# Substitutions in a nanobody designed against a Deinococcus DinB family protein

Target, a DinB family protein from Deinococcus: MVRTNGRINAAMIDGLEPDDWNLTDGLGGESIRDQLTHIAHFRYGWLKELAPEHMGNARATMKRGDDGSIQMLISEPEDIKTSLLDGDEAAFQAVQAAKAQGRSFEGYADPAMILARTLAHDANHRGTIMSVLRINGRKRPEIRQAMYGLWGEE

Starting nanobody, numbered sequentially along the chain: QVQLVESGGGLVQAGGSLRLSCAASGRTYGLSVMGWFRQAPGKERESVAAIGVYIGRTHYADSVKGRFTISRDNSKNTVYLQMNSLKPEDTAVYYCAANYRGRYFEAEYMQYWGQGTQVTVSS

Backbone model:
Amino acid sequence: MVRTNGRINAAMIDGLEPDDWNLTDGLGGESIRDQLTHIAHFRYGWLKELAPEHMGNARATMKRGDDGSIQMLISEPEDIKTSLLDGDEAAFQAVQAAKAQGRSFEGYADPAMILARTLAHDANHRGTIMSVLRINGRKRPEIRQAMYGLWGEE
Amino acid sequence: QVQLVESGGGLVQAGGSLRLSCAASGRTYGLSVMGWFRQAPGKERESVAAIGVYIGRTHYADSVKGRFTISRDNSKNTVYLQMNSLKPEDTAVYYCAANYRGRYFEAEYMQYWGQGTQVTVSS
């Protein structure tokens, strides 16, 4: 589940053209780049709080600056993709360990529920990214195909 | 780190066929592109063919279109180059290469290189 979702995110990253990355909705929303960086950071955020012993190679992709602003720690598509995939692997291991021990995370009766929340978080960002592409007149058929087609391959 | 190992090179008569393989090992998830380059004696290294790992897009040099086919197996760690209708001009060392950089197929964007396999096409 989380690994297939990660492959969809990687396919989205690989399918974007160079001039797509800084596109926004023109209404003050985040760029496609920043949204993908948030996807990558989400796993790091909950792993750090709920399962710090399972961080693996998960790492922050953003931080809060001294002035309270959000600062991006990375910007290159390659770094965003590898951070996201490393976070997914750590998340998978954390949930597998919790299930094997008959345990869950604080606030979750079922450890698999944090993966469901992660998928929902990512899907919301991907839907927004597709809308940003559409508003800017960008057709990316390979991305759309990956978003729906990869779930049956595993 | 990613390690790339080529195999399948050799001597073949003009008009013949060869199939090259490239096995990737190490940190292979997240690779964007795998492909083949070649270098003949006294010439610059040139792109031959490449394939996207997550997006299945292919790229071919004009000189090999219709004769060479790049593919990737279900394991996603091995790419193949089927070379048909070989010509003496195809004689070169063939290198496997890979990157994490998305859609870039040019040699300067490749981050990992194999050691190469010799292909010799006799007339």

All structures here are modeled, so every effect on binding is a prediction rather than a measurement.

## Step 1: R27->T, I55->M, G102->K

In the nanobody's CDR1, R27 forms a salt bridge with target D86, although it lies near the like-charged target R59. I55 in CDR2 rests against target A11, D14, G15 and E142, and G102 in CDR3 grazes target D14.

Predicted affinity decreases, and the variant has no reliable pose. Losing the salt bridge or crowding D14 with lysine could each contribute, but the substitutions cannot be separated.

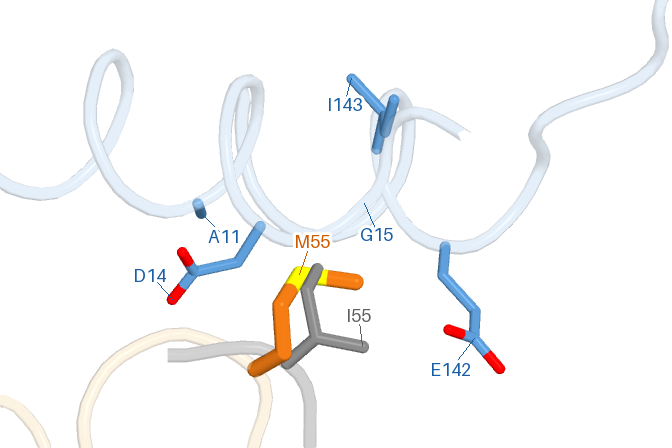
I55->M near target A11, D14, G15 and E142, with the old side chain gray, the new one orange and target residues blue. Only one of the repeated predictions is pictured each time, with dashes for its possible hydrogen bonds; some don't hold up in repeat predictions, and the text doesn't count them.

## Step 2: R101->N, Y104->G

Both positions are in CDR3, where R101 pairs with target E78 and Y104 just brushes target P18.

This variant is predicted to bind worse, with no dependable placement. Asparagine cannot offer E78 a positive charge, and glycine may loosen the loop.

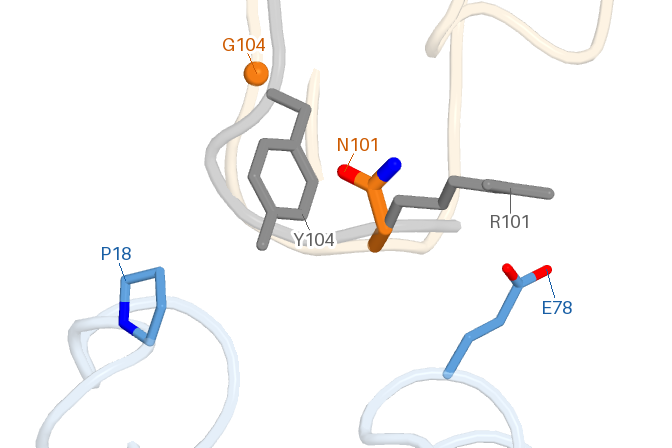
R101->N and Y104->G beside target P18 and E78.

## Step 3: Y54->K, Q111->L

The CDR2 ring of Y54 lies across target R7, A10 and A11, while Q111 in CDR3 hydrogen-bonds to target E78.

The pair is computed to be unfavorable, and its binding geometry is unresolved. Lysine is plausibly a poor cover for two alanines, especially with R7's positive charge alongside. Leucine also gives up the side-chain hydrogen bond.

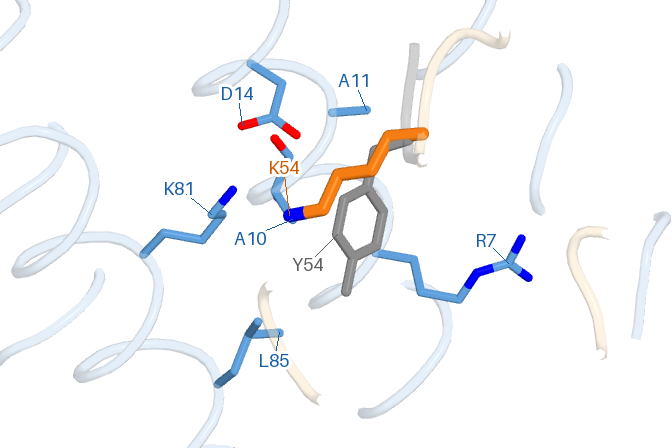
Y54->K laid onto the parent's pose, near target R7, A10 and A11.

## Step 4: S32->H, R103->N, Q111->H

S32 in CDR1 hydrogen-bonds to target D14 and K81. In CDR3, R103 lies along target E17 and forms a salt bridge with it, and Q111 bonds to target E78.

Predicted affinity falls, and no trustworthy pose emerges. Histidine may be too large for the serine's niche, while asparagine removes the charge facing E17.

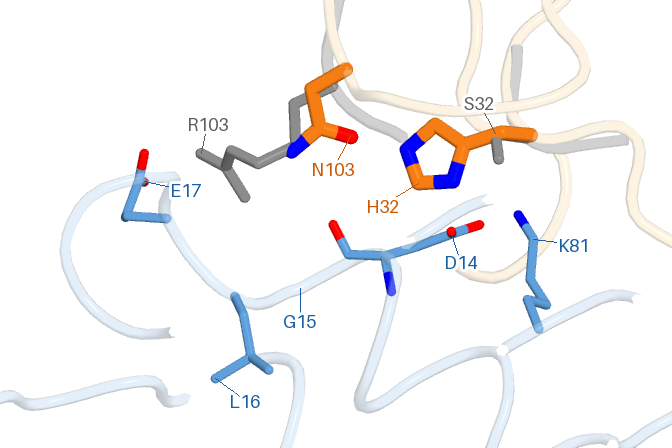
S32->H and R103->N laid onto the parent's pose, with target D14, E17 and K81.

## Step 5: Y29->G, I55->Y, G102->L

Y29 in CDR1 leans on target L85 and hydrogen-bonds to target D86. I55 covers the target patch around A11 and G15, and G102 sits at the edge of target D14.

The combination is predicted to bind worse and cannot be placed with confidence. It strips away a contacting side chain and adds bulk at two other sites, either of which might spoil the fit.

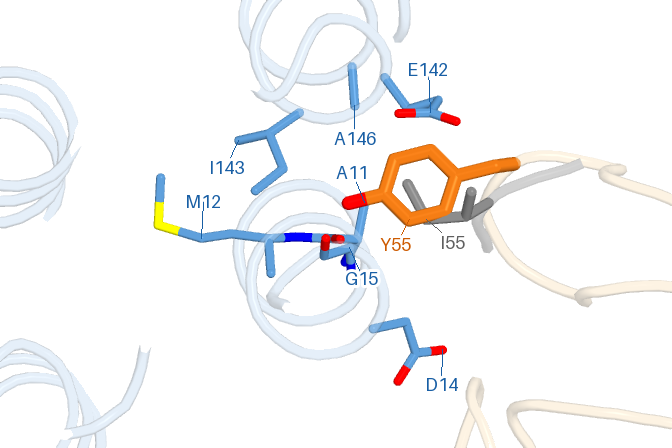
I55->Y laid onto the parent's pose, near target A11, D14, G15 and E142.

## Step 6: R27->E, Y104->L

R27 sits between an attractive partner, target D86, and a repulsive neighbor, target R59. Y104 makes only marginal contact with target P18.

The computed effect is unfavorable, leaving the pose uncertain. Glutamate might suit R59, but it would repel D86. Together with step 1, this suggests that the D86 pairing matters more, though neither step isolates position 27.

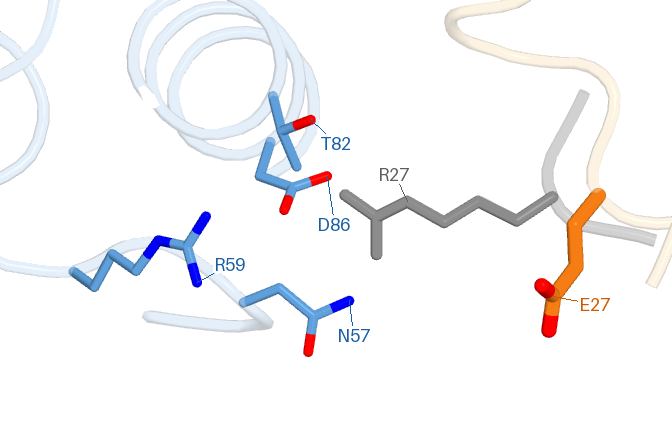
R27->E near target R59 and D86.

## Step 7: Y29->F, I55->V, R103->W

Y29 contacts target L85 and D86, I55 fills the space by target A11, D14, G15 and E142, and R103 pairs with target E17.

Predicted affinity decreases, again without a credible pose. Phenylalanine lacks the hydroxyl to bond with D86, valine covers less surface, and tryptophan has no charge for E17. Even the conservative substitutions thus remove something potentially useful.

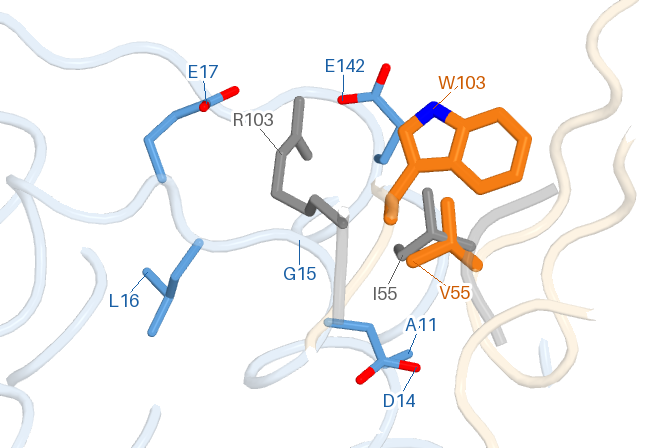
I55->V and R103->W with target A11, D14, G15, E17 and E142.

## Step 8: S32->N, Y100->F, R103->N

S32 links target D14 and K81, Y100 in CDR3 rests against target E78 and T82, and R103 supplies the countercharge to target E17.

The variant is predicted to bind worse, and its orientation is undetermined. As in step 4, it enlarges position 32 and neutralizes position 103, which casts more suspicion on those changes than on the loss of Y100's hydroxyl.

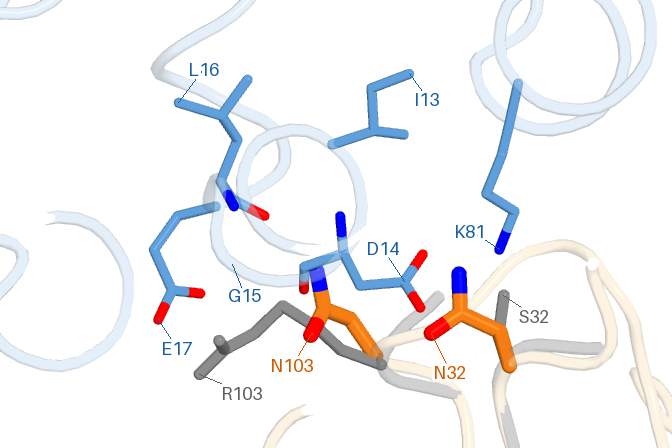
R103->N and S32->N laid onto the parent's pose, near target D14, E17 and K81.

## Step 9: L31->V, G102->D, R103->E

L31 in CDR1 only skims target K81, as G102 does target D14. R103 makes its salt bridge to target E17.

These substitutions are computed to be unfavorable and yield no convincing complex. Repulsion is the likely reason, since the new carboxylates would face the acidic D14 and E17. The starting design remains the parent sequence.

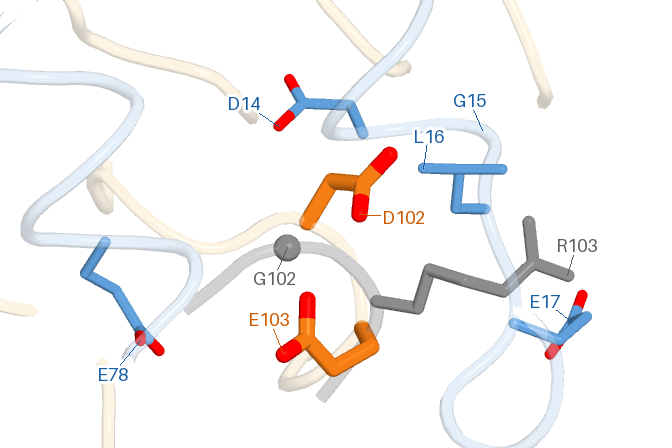
R103->E and G102->D near target D14, E17 and E78.

## Step 10: Y29->R, R101->K

Y29 lies against target L85 and hydrogen-bonds to target D86, while R101 forms a salt bridge with target E78.

Predicted affinity increases, and both substitutions enter the parent sequence. R29 keeps contact with L85, extends to target E89 and forms a salt bridge with D86, whereas K101 only grazes E78. The gain probably comes from arginine, whose long chain and charged tip suit a leucine flanked by acids, although it is not tested alone.

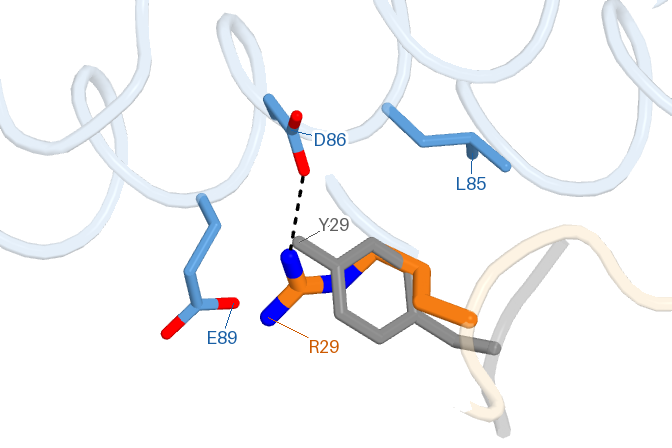
Y29->R with target L85, D86 and E89.

## Step 11: G56->P, G102->A, Q111->E

G56 in CDR2 has no persistent contact with the target. G102 lightly touches target D14, and Q111 now only brushes target E78.

The variant is predicted to bind better and becomes the parent sequence. A102 nestles against D14, while P56 and E111 make no lasting contact. Elsewhere, K101 settles against E78 and R29 loses contact with target L85.

A methyl group may fit at 102 where lysine, leucine and aspartate are too large, and replacing glycines could stiffen both loops. The contacts do not show what P56 or E111 contributes.

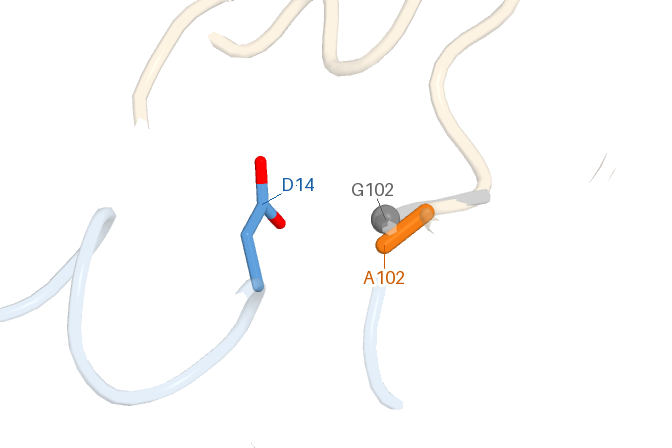
G102->A beside target D14.

## Step 12: R29->L, K101->T

In the current parent, R29 pairs with target D86 and lies against target E89. K101 runs along target E78 and forms a salt bridge with it.

Predicted affinity drops, so the parent sequence stays. L29 reaches target L85 but loses the acidic partners, and T101 scarcely meets E78. Nanobody R103 also loses its salt bridge to target E17 and its hydrogen bond to the target G15 backbone. Hydrophobic contact with L85 apparently cannot make up for the lost polar interactions.

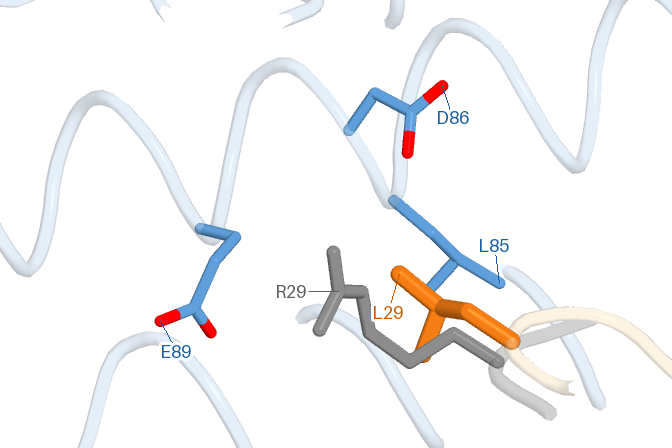
R29->L with target L85, D86 and E89.

## Step 13: T28->A, G30->I, Y100->R

In CDR1, T28 makes no stable target contact, and G30 forms a backbone hydrogen bond with target K81. Y100 also has a backbone hydrogen bond to K81 and rests on target T82.

The set is computed to be favorable and is carried forward. Both backbone bonds survive, and I30 adds packing against T82. R100 lies along target E78, hydrogen-bonds to its backbone and to T82, and forms a salt bridge with target D79. A28 stays clear of the target, while nanobody R29 regains target L85 and nanobody R27 is no longer close to target R59.

Arginine's charge and hydrogen-bond donors seem well matched to this acidic helix, though I30 may share the credit.

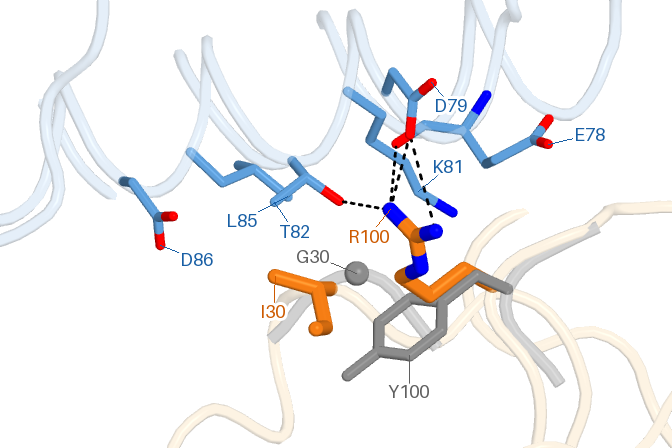
Y100->R and G30->I with target E78, D79, K81 and T82.

## Step 14: I30->K, L31->M, S32->N

Along CDR1, I30 contacts target T82 and bonds to target K81 through its backbone. L31 skims K81, and S32 hydrogen-bonds to K81 and target D14.

Predicted affinity decreases sharply, with no reliable pose, and the parent sequence is kept. Lysine would replace a compact hydrophobic contact with a positive charge near K81, and asparagine may not reproduce serine's bonding geometry.

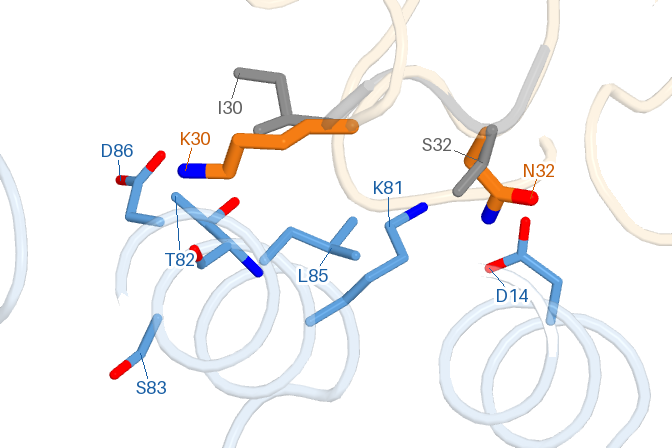
I30->K and S32->N laid onto the parent's pose, near target D14, K81 and T82.

## Step 15: R29->F, I30->K, S32->L

R29 spans target L85, D86 and E89, I30 sits against target K81 and T82, and S32 bridges target D14 and K81.

This variant is predicted to bind far worse, and no well-defined complex results. Phenylalanine cannot form the D86 salt bridge, and leucine cannot replace serine's hydroxyl. Both large losses combine K30 with a bigger residue at 32, so the blame cannot be assigned to either alone.

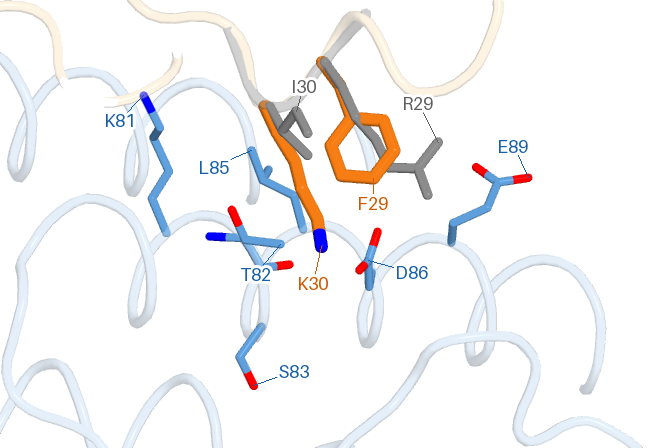
R29->F and I30->K laid onto the parent's pose, with target K81, T82, L85, D86 and E89.

## What the predictions favor

The best design is that of step 13, carrying T28->A, Y29->R, G30->I, G56->P, Y100->R, R101->K, G102->A and Q111->E. It is predicted to bind far better than the start, although its modeled interface is only moderately confident.

Final sequence: QVQLVESGGGLVQAGGSLRLSCAASGRARILSVMGWFRQAPGKERESVAAIGVYIPRTHYADSVKGRFTISRDNSKNTVYLQMNSLKPEDTAVYYCAANRKARYFEAEYMEYWGQGTQVTVSS

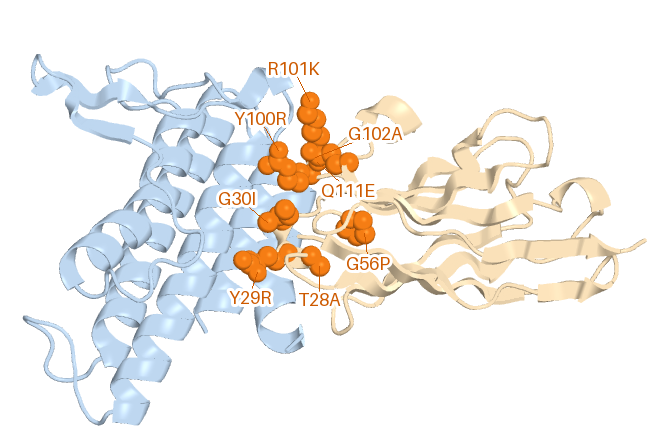
The final complex, with the target pale blue, the nanobody pale orange and side chains that differ from the start as orange spheres.

Above all, the predictions favor long, positively charged side chains facing the target's acids. Nanobody R27 and R29 pair with target D86, R57 with E142, R100 with D79, K101 with E78, and R103 with E17. R103 also hydrogen-bonds to the backbone of target G15 and L16.

Between these pairs, the models favor close packing: nanobody Y54 over target R7, A10, A11 and D14, I55 against target A11, D14, G15 and E142, and I30 against target T82. Small residues appear to suit the space by target D14, with alanine at nanobody position 102 and serine at 32, whose hydroxyl also reaches target K81.

The predictions argue against neutralizing or reversing the charges at 27, 29, 101 and 103, enlarging S32 or A102, and placing lysine at 30 or 54, near the target's own basic residues. Because every step combines substitutions, these preferences for individual positions remain inferences.